# Fitting a helical minibinder to a DUF4873 protein

An arginine projects from a strand of the DUF4873 domain-containing protein of an Actinomycetes bacterium, offering a partner both a positive charge and a long side chain to lie against. Here that partner is a 93-residue minibinder. Every structure and binding effect described is predicted by computation, not measured.

Target sequence: MSSYVGPAQLVLPDHTCEVEVNLHEFVDLTDALQSHWRGVVMNASFEPAEVVEVHIRIPGRGEAPASLAARRLVGNGLPPFRAS

Starting binder: SELIYENALGYANFLKDLPPEDVKFFLDEFYEMAKKARSEVLLDVVRGLEEGARELEKNPSTRIVARLIRKAIRRIKKLIKEKKKEEEAAAHN

Computed backbone of the complex, before any changes:
């Protein structure tokens, strides 16, 4: 499973939003045992002015930390759709 | 190397529906990771991205993304050339 498109919770420092995300997992180019993931928040009601540290939570699957810049998500390690 | 090839192809597919601004961001960030990899890994990356770009060129709506991917491929091919020189020099020591 290398991708996820669907509902998620965007966990911000002071509140949580229900969002739609498009996420993609890929292997580290120097160590194929390590993962990274990237994605976008497709239906954000507004974009933050600066980079914000968040979590993406996918009900019934998992949760993982990410950096959010505009609608872009940058994560390292297992994506939230593969974390248990 | 099939894993690297498949992941690069999958990454091109992830980019296909994104606005060009986001595609550029992700490709630039991907290039920074590519700078750390060995030339043999990057050859598999290029094969995957080239197949992805070829598929996206078939549809007018994704041709802009394909063009950005092709630009990234050219940067990575130059990087491969530089890395092969470095790797060959290290092997002679």

The arginine is target R38. The site also includes target H24, F26, V40 and R72 on strands, and target L29 in a loop. Each trial mutates the binder and is compared with the incumbent, the best design so far. Both chains have an F26.

## Trial 1: E29W and M33W

Together, E29W and M33W in helix 2 are predicted to weaken binding. Binder W29 lies against target F26 and R38 but gives up the salt bridge to R38, while binder W33 extends its reach to target V27, D28 and L29. The added surface may not repay the lost charge pair.

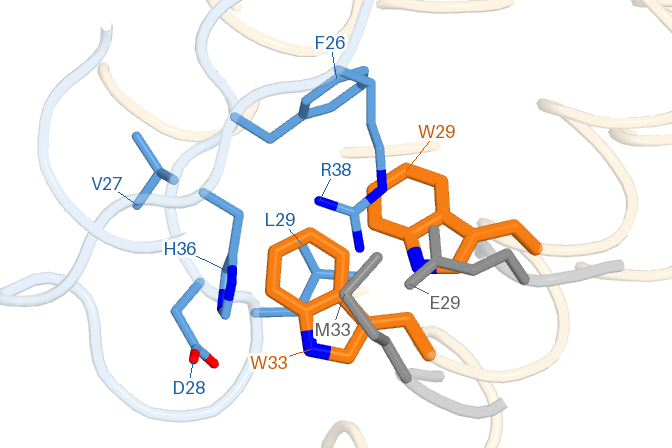
E29W and M33W, with old side chains gray and new ones orange, beside target residues in blue, including F26, L29 and R38. Only one of the repeated predictions is pictured each time, with dashes for its possible hydrogen bonds; the discussion ignores those that don't recur across predictions.

## Trial 2: F26W and E29Q

With F26W and E29Q, both in helix 2, predicted binding is greatly reduced. The larger ring adds contacts with target G39 and V74, but binder F14 loses target R38 and binder F25 loses target V74. Neutral glutamine also forfeits the salt bridge. Crowding, lost charge or both could be responsible.

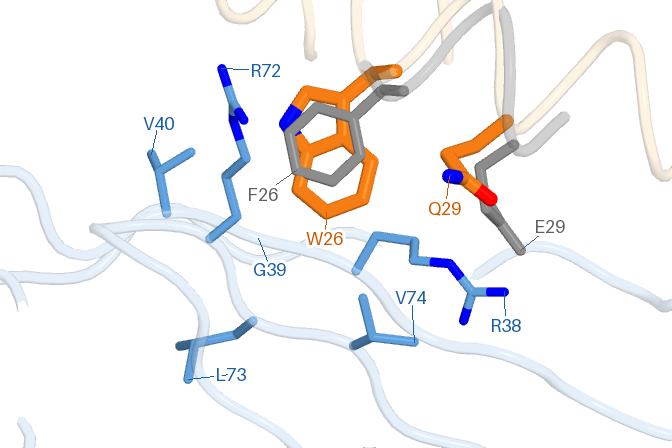
F26W and E29Q near target R38, V40, R72 and V74.

## Trial 3: Y11E

Y11E in helix 1 is expected to reduce affinity. The tyrosine rests against target H24 and F26, whereas glutamate hydrogen-bonds to target H24 and forms a salt bridge with target R38. These polar contacts apparently cannot replace the aromatic packing.

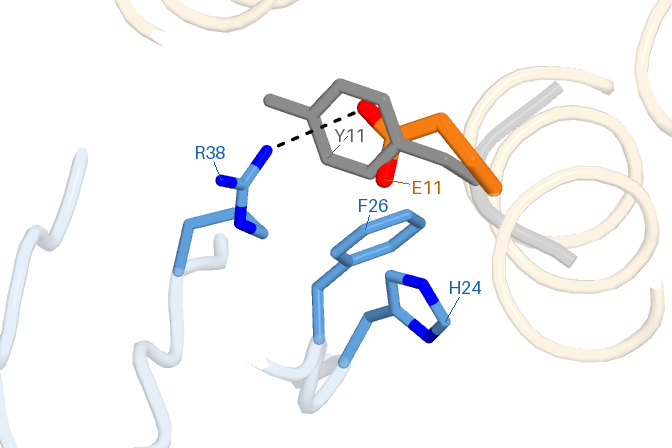
Y11E with target H24, F26 and R38.

## Trial 4: M33A

M33A leaves predicted binding essentially unchanged. Alanine surrenders methionine's contacts with target F26 and H36 and only grazes target L29, suggesting that the long side chain contributes little overall. The incumbent stands.

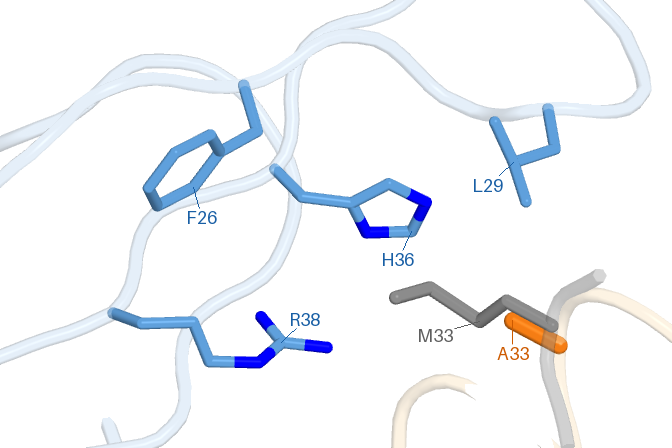
M33A beside target F26, L29 and H36.

## Trial 5: E29D

E29D is predicted to strengthen binding. The salt bridge to target R38 persists, and binder M33 gains contact with target D28. Aspartate, one methylene shorter, may hold the same charge in place at less cost in flexibility. This variant becomes the incumbent.

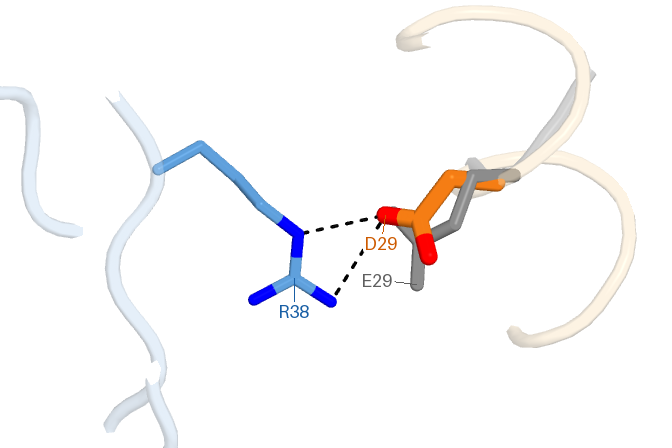
E29D and target R38.

## Trial 6: E21Q

Predicted binding is about the same with E21Q. Neither side chain at this helix 2 position makes lasting contact with the target, which probably explains why the charge matters little. The mutation is not kept.

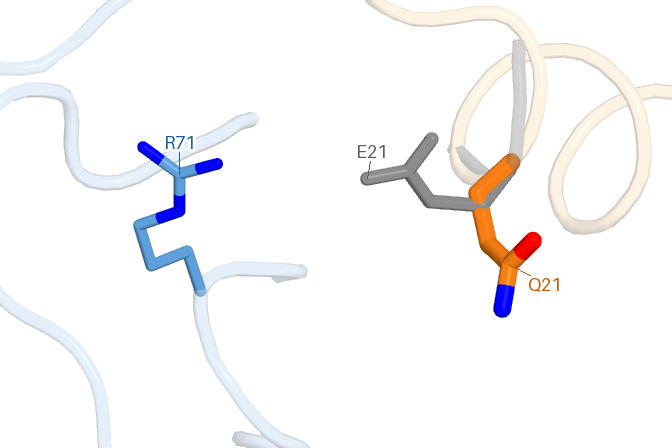
E21Q shown with target R71.

## Trial 7: Y11F and F14H

The helix 1 pair Y11F and F14H is predicted to impair binding severely. The ring at binder position 11 shifts from target F26 to H24. Histidine at 14 hydrogen-bonds to target N22 but lacks phenylalanine's contacts with target R38 and G39. Lost nonpolar coverage is a plausible cause, though neither mutation is tested alone.

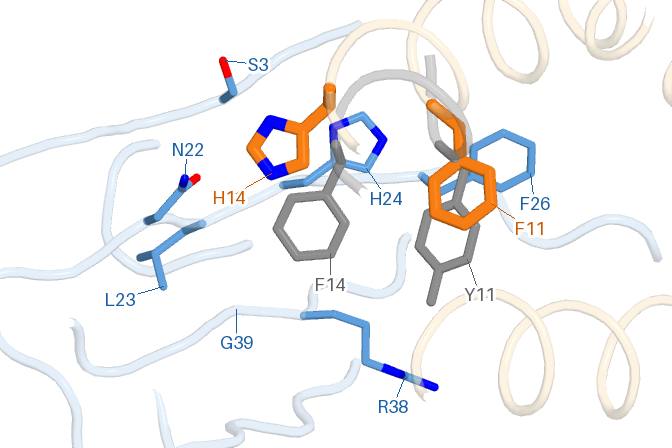
Y11F and F14H among target N22, H24, F26 and R38.

## Trial 8: F26Y

The F26Y variant is expected to be a much weaker binder. Tyrosine stays against target R38 and R72 and hydrogen-bonds to the backbone of target G39, but loses contact with target V40. Accommodating the hydroxyl may pull the ring from its hydrophobic seat.

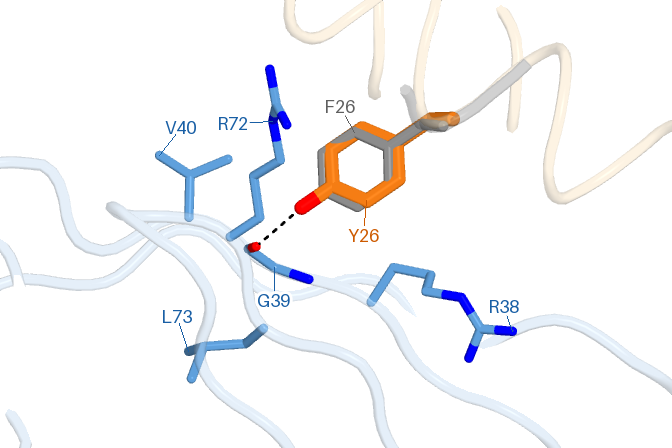
F26Y with target R38, G39, V40 and R72.

## Trial 9: F25I and M33W

Combining F25I and M33W in helix 2 reduces predicted binding. Isoleucine keeps contact with target R72 but no longer reaches target V74. Tryptophan retains target F26, D28 and H36 while losing target L29. Either loss could contribute.

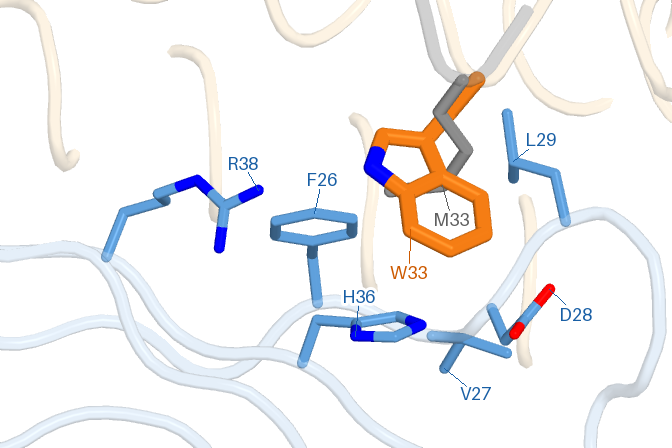
M33W near target F26, D28, L29 and H36.

## Trial 10: F26N

F26N is predicted to weaken binding sharply. Where phenylalanine nestles among target R38, V40 and R72, asparagine merely brushes R38. A small polar amide seems unable to fill this space.

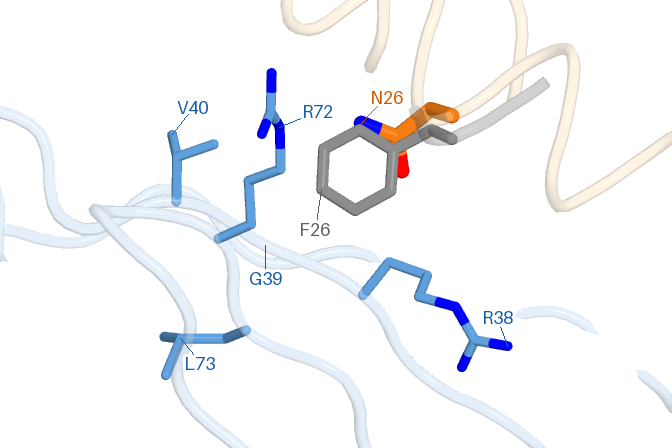
F26N beside target R38, V40 and R72.

## Trial 11: L3F

L3F, early in helix 1, has little effect on predicted binding. The side chain's contact moves from target M1 to V27, while binder N7 loses target F26 and binder M33 loses target H36. With no net gain, leucine stays.

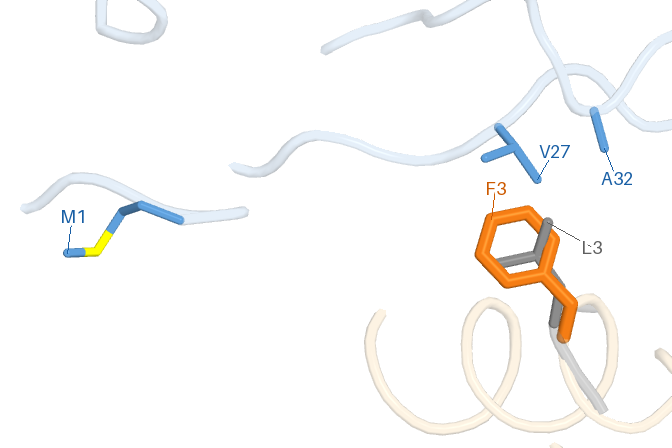
L3F with target M1, V27 and A32.

## Trial 12: F26I

F26I is expected to reduce affinity greatly. Isoleucine makes no persistent target contact, and binder F14 also loses target R38 and G39. Hydrophobicity alone appears insufficient without the reach and flat face of the phenyl ring.

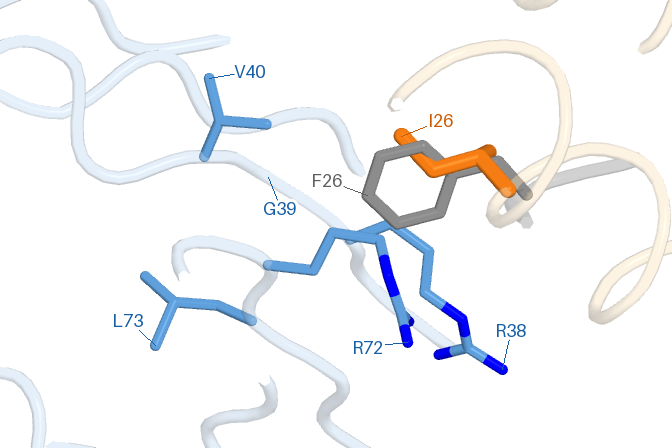
F26I near target R38, G39, V40 and R72.

## Trial 13: F14D and A34Y

F14D with A34Y is predicted to impair binding severely. In the incumbent, binder F14 covers target N22, H24, R38 and G39, while binder A34 in helix 2 skims target L29. The variant cannot be placed reliably on the target, so its contacts are unknown. Replacing an interface ring with a charge, or adding bulk at 34, could each be disruptive.

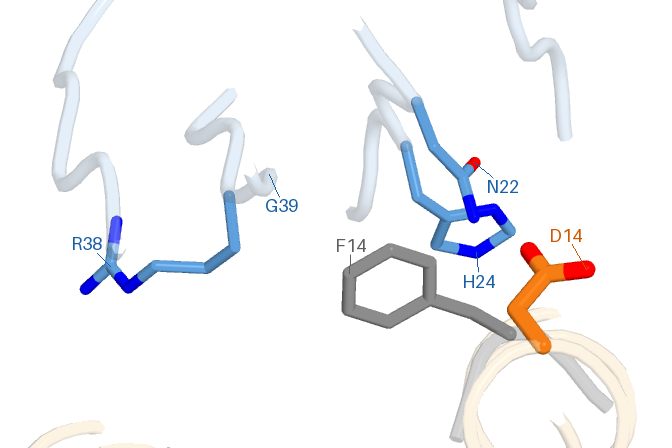
F14D, overlaid on the earlier design's pose, with target N22, H24, R38 and G39.

## Trial 14: L18Y

With L18Y, predicted binding is effectively unchanged. Both residues lean on target V40 from the loop after helix 1, and contacts gained and lost elsewhere seem to balance. The incumbent is retained.

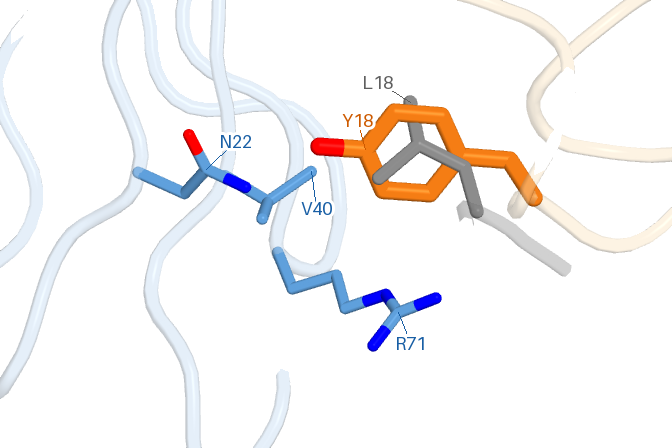
L18Y beside target N22, V40 and R71.

## Trial 15: N7S and P19E

N7S and P19E together are expected to enhance affinity. Serine in helix 1 keeps the hydrogen bond to the backbone of target V27 while shedding asparagine's packing against target M1, F26 and V27. In the loop, proline's glancing contact with target R71 disappears, and glutamate finds no steady partner.

Elsewhere, the backbone of binder G10 gains a hydrogen bond to target H24, binder L3 meets target V27, and binder F30 meets target F26. A smaller residue at 7 may let the helix settle closer, but the credit belongs to the pair. Both join E29D in the new incumbent.

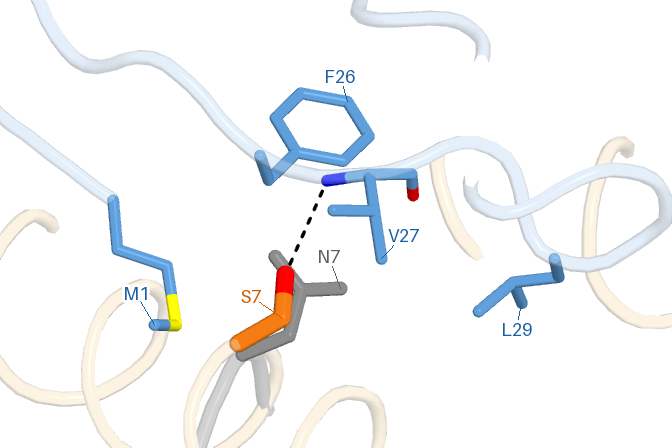
N7S with target M1, F26, V27 and L29.

## Trial 16: L3K and F26Y

Predicted binding is reduced by L3K with F26Y. Lysine stays against target V27 and adds a hydrogen bond to the backbone of target A32. Tyrosine bonds to the target backbone at G39 and L73 but again loses target V40. As in trial 8, new hydrogen bonds appear not to compensate for poorer packing.

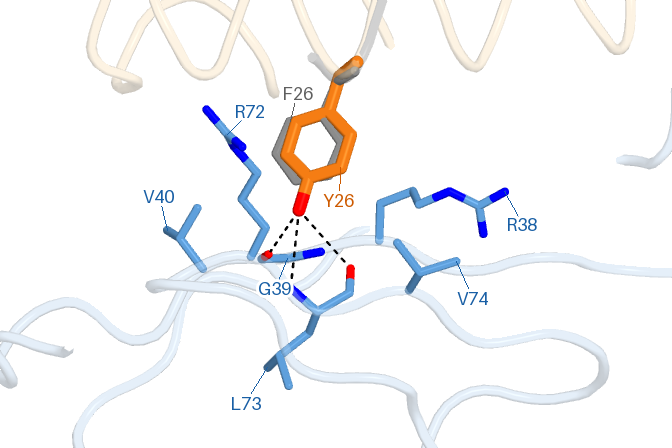
F26Y among target R38, G39, V40, R72 and L73.

## Trial 17: F25W and V45T

The variant carrying F25W and V45T is expected to bind about as well as the incumbent. Tryptophan preserves phenylalanine's contacts with target R72 and V74, while threonine in helix 3 touches target L29 more lightly than valine does. Neither is carried forward.

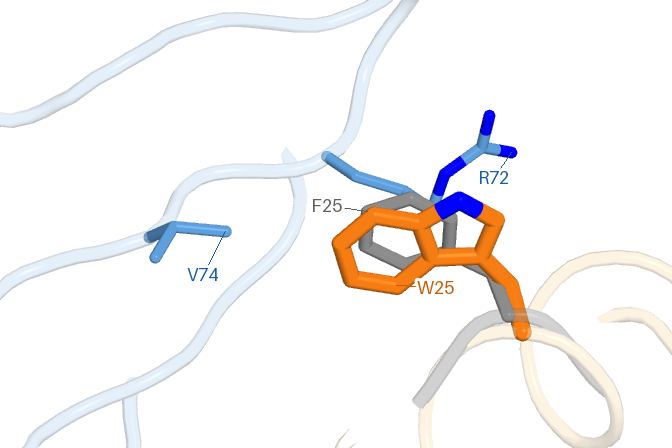
F25W beside target R72 and V74.

## Trial 18: M33W

On its own, M33W leaves predicted binding about level and is not adopted. Tryptophan keeps target F26, D28 and L29 and adds target H36, while binder F30 loses target F26. This tolerance points toward E29W and F25I as the liabilities in trials 1 and 9, although those trials use earlier incumbents.

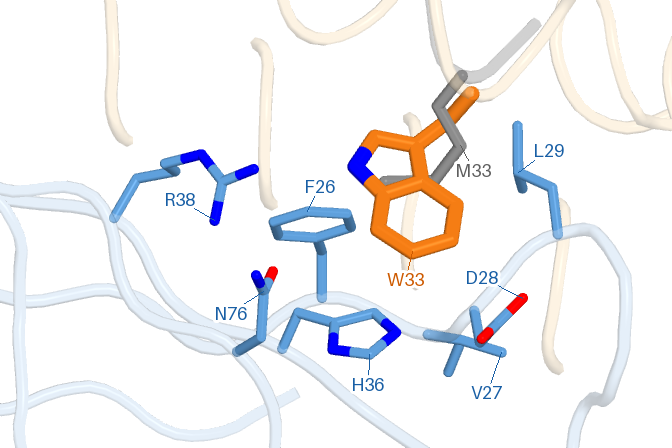
M33W with target F26, D28, L29 and H36.

## Trial 19: K36R

K36R makes no appreciable difference to predicted binding. Lysine and arginine alike only skim target T30 from the end of helix 2, so the exchange alters little at the interface. Lysine remains.

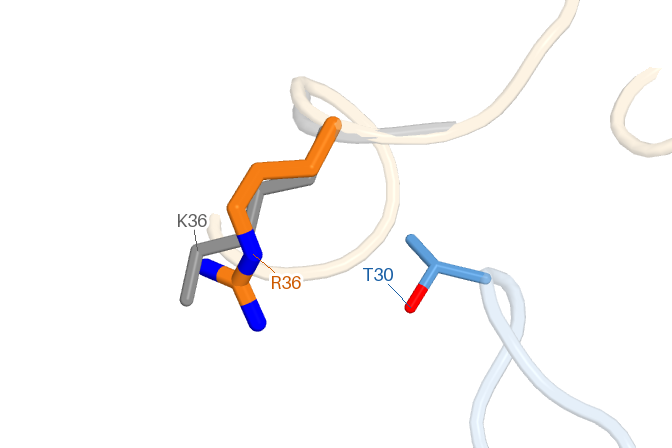
K36R and target T30.

## The resulting design

The best design carries N7S, P19E and E29D, and is expected to be a much stronger binder than the starting one.

Final sequence: SELIYESALGYANFLKDLEPEDVKFFLDDFYEMAKKARSEVLLDVVRGLEEGARELEKNPSTRIVARLIRKAIRRIKKLIKEKKKEEEAAAHN

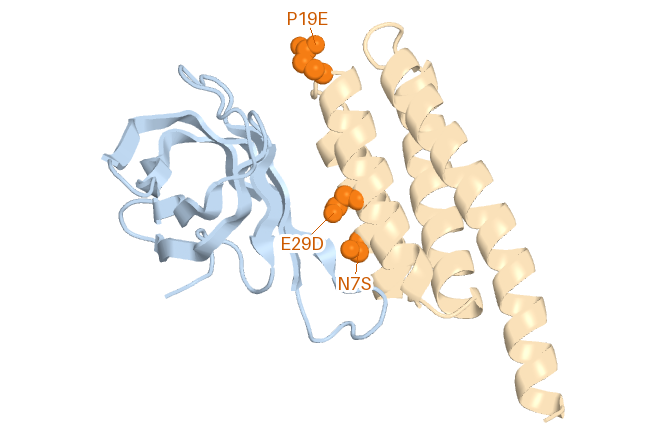
The final complex, with the target pale blue, the binder pale orange and side chains that differ from the start as orange spheres.

## What this target wants

The predictions favor a binder that surrounds target R38 with aromatic rings and a short acid. Binder position 26 needs phenylalanine, seated among target R38, V40 and R72. Tyrosine, asparagine and isoleucine all fare poorly there, as does tryptophan paired with E29Q. At binder position 29, aspartate is preferred to glutamate for the salt bridge.

Binder Y11 and F14 cover the neighboring strand surface and are best kept, although the evidence for F14 comes from double mutations. An aromatic residue at 25, reaching target V74, also appears useful. Serine at 7, bonded to the target backbone, is favored in combination with glutamate at 19. Nonpolar binder residues, including I4, F30 and V41, enclose target L29, but those three are untested.

Binder positions 3, 18, 21, 33 and 36 tolerate the single mutations tried without predicted gain. The changes to avoid are reshaping the ring at 26, removing the acid at 29, and trading aromatic packing for extra polar contacts.